# Nanobody mutations against an Aspergillus oxidoreductase

Target, an NADP-dependent oxidoreductase domain-containing protein from Aspergillus: MTSQKRPHIIFGTAAFGTGSPLAKIQDEETAAPIIATLQARNVTDVDTARAYPVGSPGAAERLLGELGVPTWANLSTKVNSWAPGTHTAERIQQSVAQSLEALKTDKVDIMYLHAPDRLTPFEETCRAMDAEYRKGKFARFGISNYTADEVEEIVSICEKHGFVKPSVYQGRYNPIIRSGETHLFPVLRRHGISFYAYRYELPL

Starting nanobody, numbered sequentially along the chain: QVQLQESGGGLVQAGGSLRLSCAVSGIIAFIQYYYWYRQAPGKQRELVAIINSGGDTDYADSAKGRFTISRDNTKNTVYLQMDNLKPEDTAVYYCNADSDFGEYWGQGTQVTVSS

All structures and outcomes here are computational predictions, and none has been tested experimentally.

## CDR1 and CDR2 contacts

The first variant, A29P, replaces a CDR1 alanine that grazes target A115 and N145. The calculation disfavors it, and the starting design remains the incumbent. No reliable pose emerges, possibly because proline restricts the backbone of the loop.

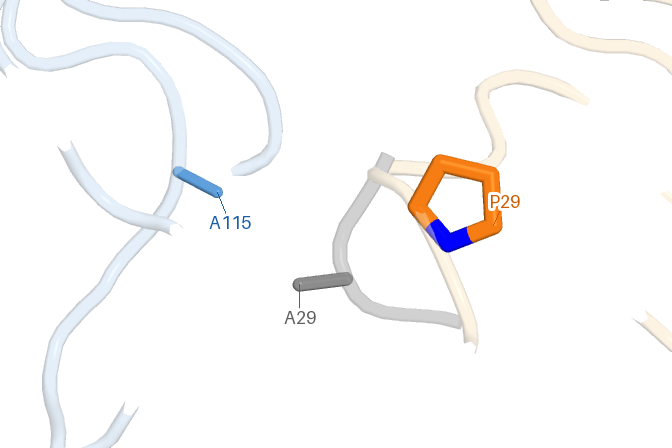
A29P laid onto the earlier pose near target A115, with the old side chain gray, the new one orange and target residues blue. Each close-up shows one of several predicted models, with close polar atoms joined by dashes; the text follows the consensus of the predictions, so the two can differ.

In F30Y+G55A, the CDR1 phenylalanine being replaced packs against target W82, H114 and A115, while the CDR2 glycine lightly touches target H183. The pair is predicted to be advantageous and becomes the incumbent. Binder Y30 keeps the ring's packing, reaches target A51 and S81, and hydrogen-bonds to the backbone of S81 and W82. Binder D100 gains contacts with target Y52 and Y198, whereas binder A55 has no steady partner. The added hydroxyl is a plausible cause, although this variant does not separate the mutations.

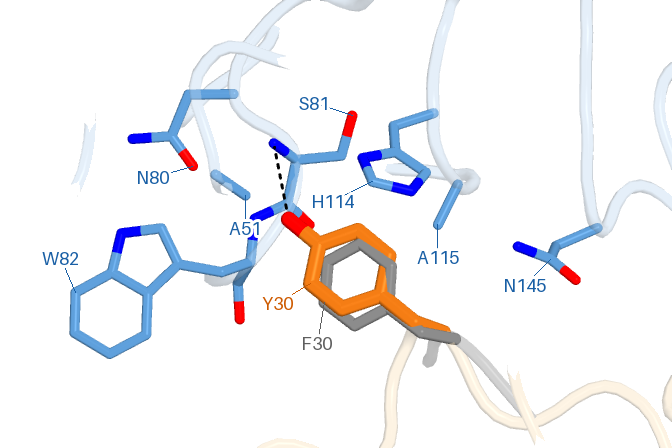
F30Y among target A51, S81, W82, H114 and A115.

Y30L+N52H exchanges that tyrosine for leucine and replaces a CDR2 asparagine that hydrogen-bonds to target E181. The modelled interaction gets much weaker, and the incumbent stays. The binder cannot be placed with confidence. Leucine lacks both ring and hydroxyl, and histidine may not reproduce the asparagine's geometry, so either could be responsible.

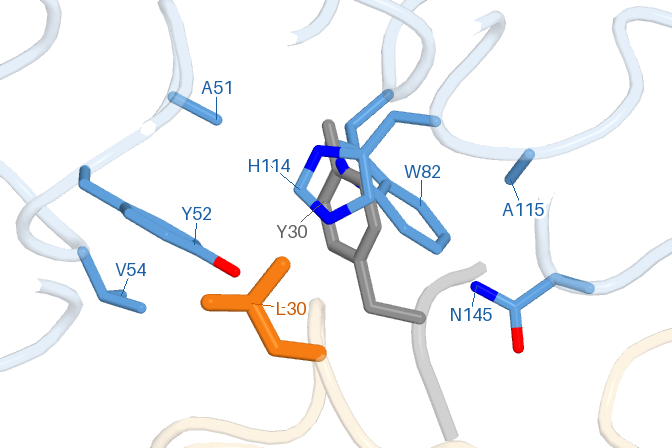
Y30L beside target W82, H114 and A115.

D56Y alters a CDR2 aspartate that packs against and hydrogen-bonds to target H183, close to the like charge of target E181. It is predicted to be severely damaging and is discarded. With no dependable pose, the reason is uncertain, but a bulky ring may cost more here than relieving the charge repulsion gains.

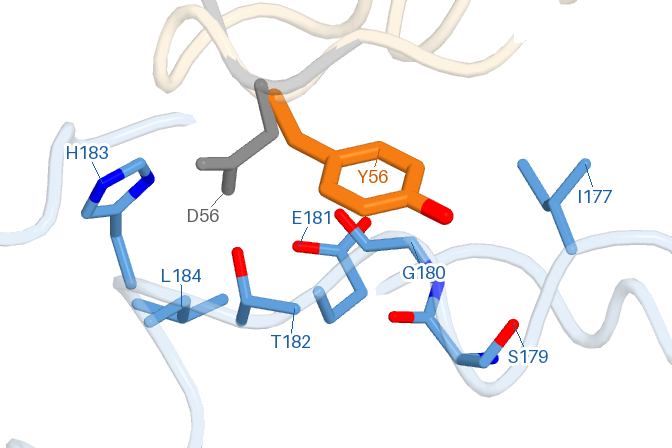
D56Y laid onto the earlier pose beside target E181, T182, H183 and L184.

Y35F removes the hydroxyl through which this CDR1 residue hydrogen-bonds to target N174. The calculation strongly disfavors the variant, leaving the incumbent in place. No convincing complex forms. Since the ring is retained, the result suggests a need for a polar tip at this position.

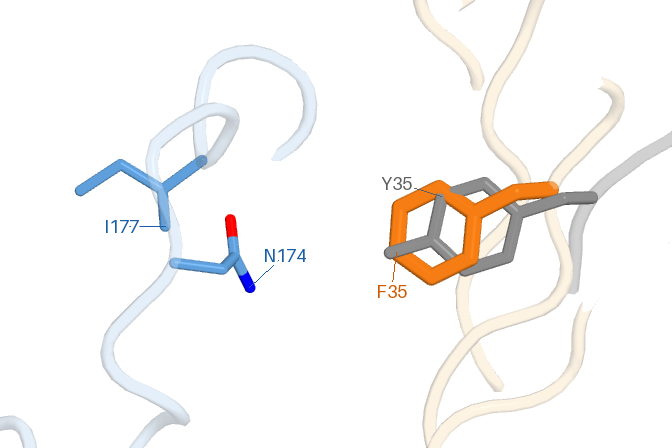
Y35F near target N174 and I177.

I27M+S53N changes a CDR1 isoleucine resting on target W82 and a CDR2 serine that only brushes target N145 and T147. The modelled interaction gets stronger, and both mutations are carried forward. Binder M27 still packs on W82, binder N53 hydrogen-bonds to the N145 backbone, and binder D56 now meets target G180. The longer reach of the amide may help, but the methionine could contribute too.

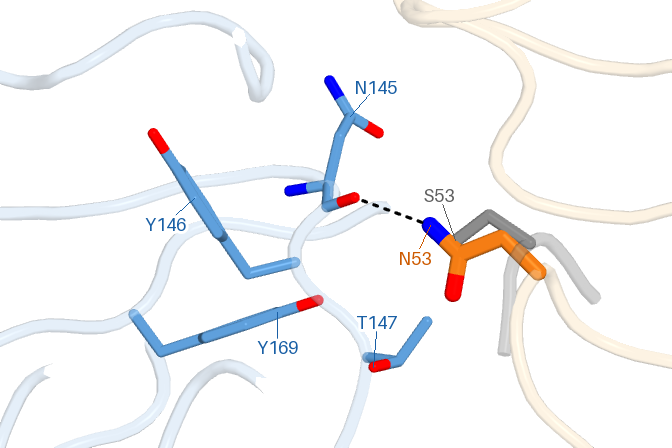
S53N beside target N145, Y146, T147 and Y169.

## CDR3 near target Y198

S99N replaces a CDR3 serine in marginal contact with target R172 and Y198. The calculation favors it, making it the incumbent. The asparagine only skims target Y198 and Y200, and binder D56 loses its packing on target G180, so the contacts do not explain the gain.

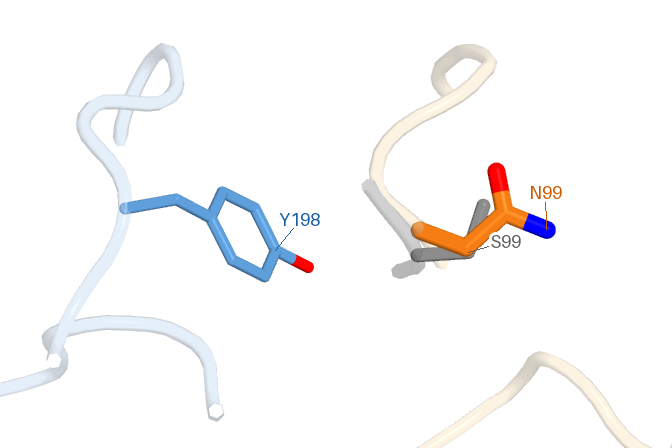
S99N next to target Y198.

N99G then removes this lightly touching side chain altogether. The mutation is predicted to be highly damaging, and asparagine is retained. Glycine makes no steady contact, and the CDR2 contacts shift: binder N52 and D56 lose their hydrogen bonds to target E181 and T182, respectively, and engage target G180. Since serine and asparagine both fare better despite little contact, glycine may make CDR3 too flexible.

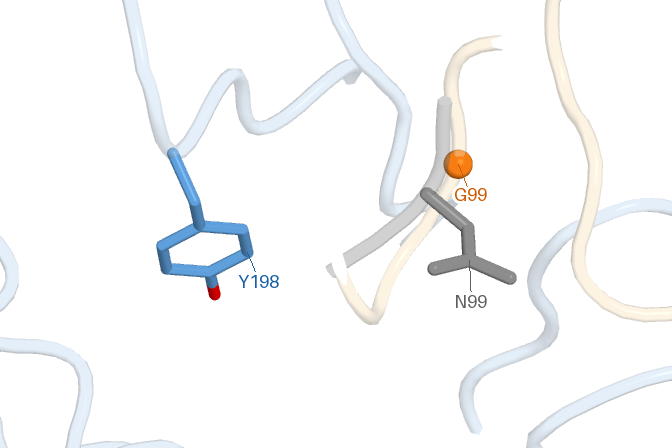
N99G next to target Y198.

## The W82 site and the CDR2 face

Y30N+D58L replaces the tyrosine bonded to the backbone of target S81 and W82, together with a CDR2 aspartate that hydrogen-bonds to target S179. The pair is strongly disfavored by the calculation and is dropped. Binder N30 retains only packing on W82, while binder L58 lies against target I176. Binder N53 also loses its bond to target N145. Asparagine is probably too short to stand in for tyrosine, though the leucine's share is unresolved.

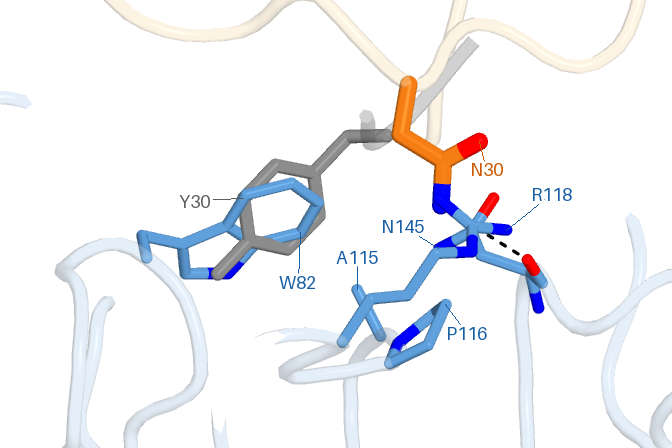
Y30N near target W82, A115 and P116, with the old binder laid onto the new pose.

N53Y substitutes a large ring for the amide that bonds to the backbone of target N145. The modelled interaction becomes far weaker, so the incumbent is unchanged. The variant has no well-defined pose. A site that accepts serine and asparagine may lack room for tyrosine.

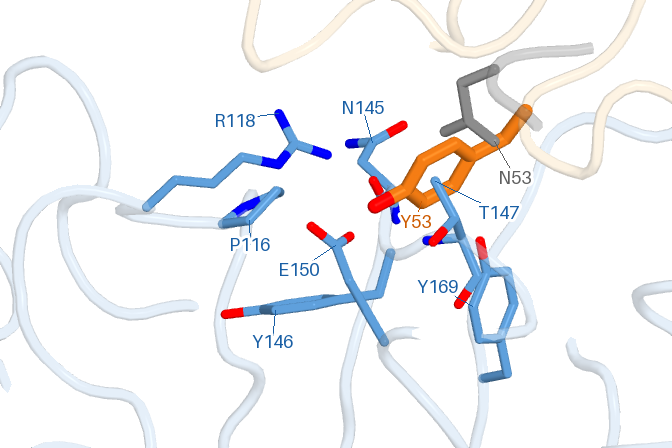
N53Y laid onto the earlier pose near target N145, Y146 and T147.

Y30M, on its own, replaces the tyrosine that packs against target S81, W82, H114 and A115 and bonds to the backbone there. It is predicted to be very damaging and is not kept. Methionine still touches W82 and H114 but loses the hydrogen bonds, and binder F101 loses its packing on target A51 and H114. A flexible hydrophobic chain appears to be a poor substitute for a hydroxyl-bearing ring.

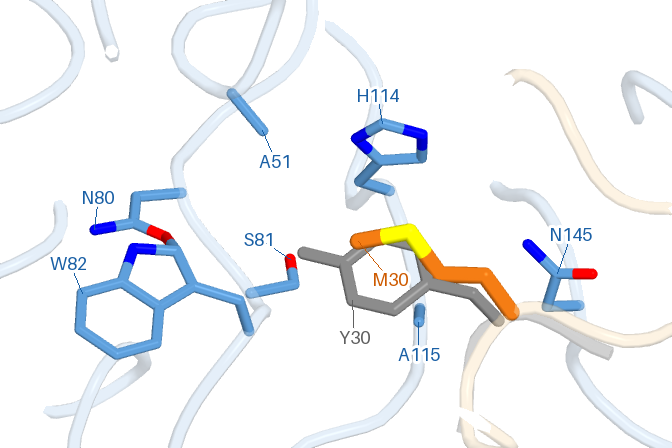
Y30M among target S81, W82, H114 and A115.

D58H changes the aspartate that hydrogen-bonds to target S179. It is predicted to be tolerated, with no clear gain, and the incumbent stands. Histidine packs on target I176 instead, while binder Y35 trades its bond to target N174 for packing on I177. New packing may offset the lost bonds, which implies that neither the S179 bond nor that particular partner for Y35 is essential.

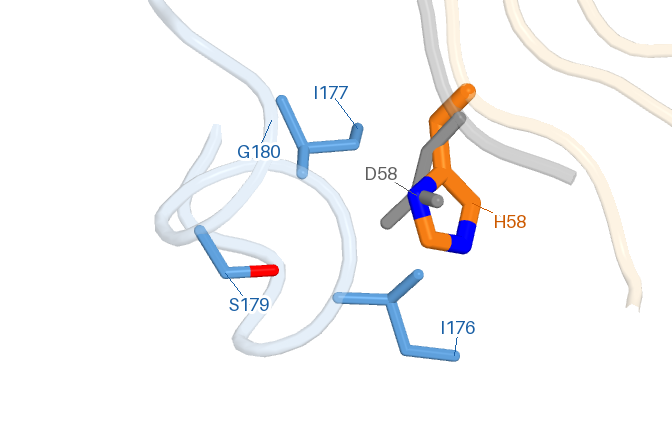
D58H near target I176, I177, S179 and G180.

A55G restores the original glycine in place of an alanine that barely reaches target H183. The reversion is favored by the calculation and becomes the incumbent. Glycine has no steady contact, and binder D56 loses contacts with target E181, T182 and L184, so the interface offers no direct explanation. Glycine may simply suit the CDR2 turn. The result also suggests that the earlier gain from F30Y+G55A came from the tyrosine.

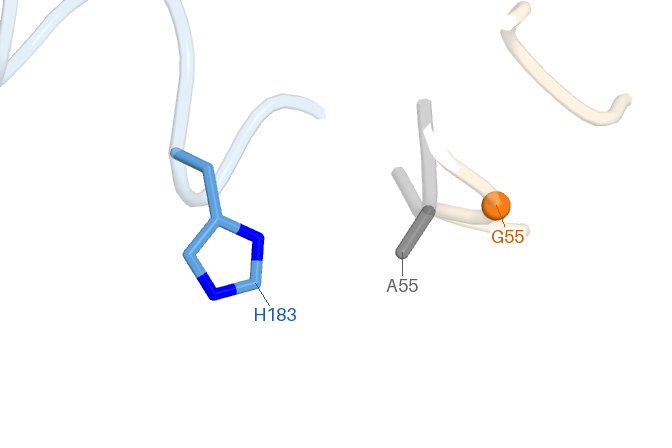
A55G near target H183.

G54N+D58T replaces a CDR2 glycine that just touches target T147 and the aspartate contacting target S179 and G180. The modelled interaction is essentially unchanged, and neither mutation is adopted. Binder N54 packs on target T147, A148 and H183 and bonds to the A148 backbone. Binder T58 makes only faint contact, and binder L47 and I50 lose their packing on target I176. These gains and losses may cancel.

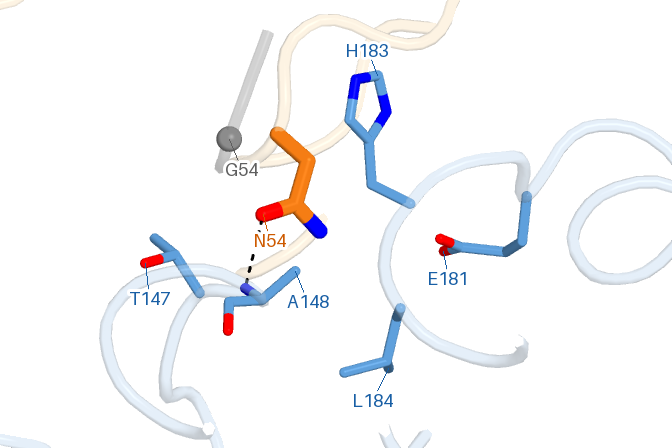
G54N among target T147, A148 and H183.

Y30W+G54V enlarges both the ring lodged against target S81, W82, H114 and A115 and the glycine beside target T147. The calculation heavily disfavors the pair, and the incumbent is retained. No trustworthy pose results. Tryptophan may crowd its site, or branched valine may strain the CDR2 turn, and the two effects cannot be separated.

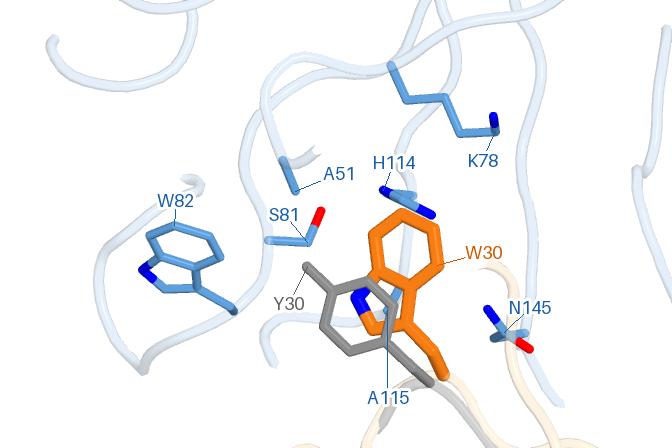
Y30W laid onto the earlier pose near target S81, W82, H114 and A115.

## The assembled interface

The best design carries I27M+F30Y+S53N+S99N. It has a confidently modelled interface and is predicted to be far more favorable than the starting nanobody.

Final sequence: QVQLQESGGGLVQAGGSLRLSCAVSGMIAYIQYYYWYRQAPGKQRELVAIINNGGDTDYADSAKGRFTISRDNTKNTVYLQMDNLKPEDTAVYYCNADNDFGEYWGQGTQVTVSS

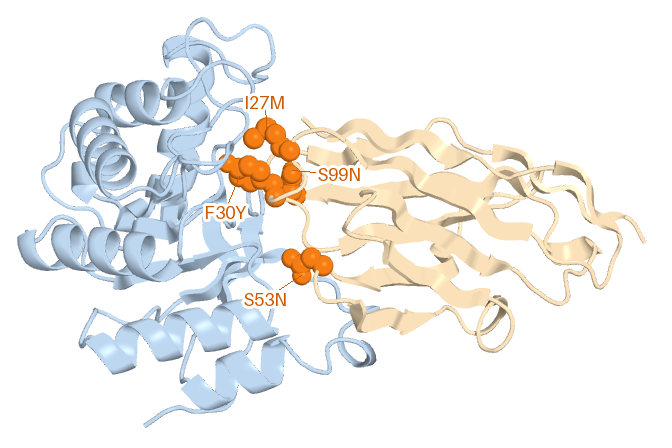
The final complex, with the target pale blue, the binder pale orange and side chains that differ from the start as orange spheres.

The predictions favor tyrosine at binder position 30, where a ring packs against target W82, H114 and A115 and a hydroxyl can reach the backbone of S81 and W82. Binder M27 also covers W82. In CDR3, which is little varied here, D98 forms a salt bridge with target R172, D100 hydrogen-bonds to target Y52, H114 and Y198, and F101 packs on target A51, Y52, V54 and H114. Binder Y35 appears to need its hydroxyl, which bonds to target R172 in the final model.

Along CDR2, the predictions favor compact polar side chains: binder N52 for target E181, N53 for the target N145 backbone, and D56 for target H183. Hydrophobic binder L47 and I50 cover target I176, while binder Y33 contacts target I177 and E181. Binder position 58, and perhaps 54, allows some variation. Glycine is preferred at binder position 55 and asparagine at 99, although neither makes substantial contact.

The calculations argue against proline at binder position 29, methionine at 30, phenylalanine at 35, tyrosine at 53 or 56, and glycine at 99. Leucine, asparagine and tryptophan at position 30 are also suspect, though each appears only alongside another mutation.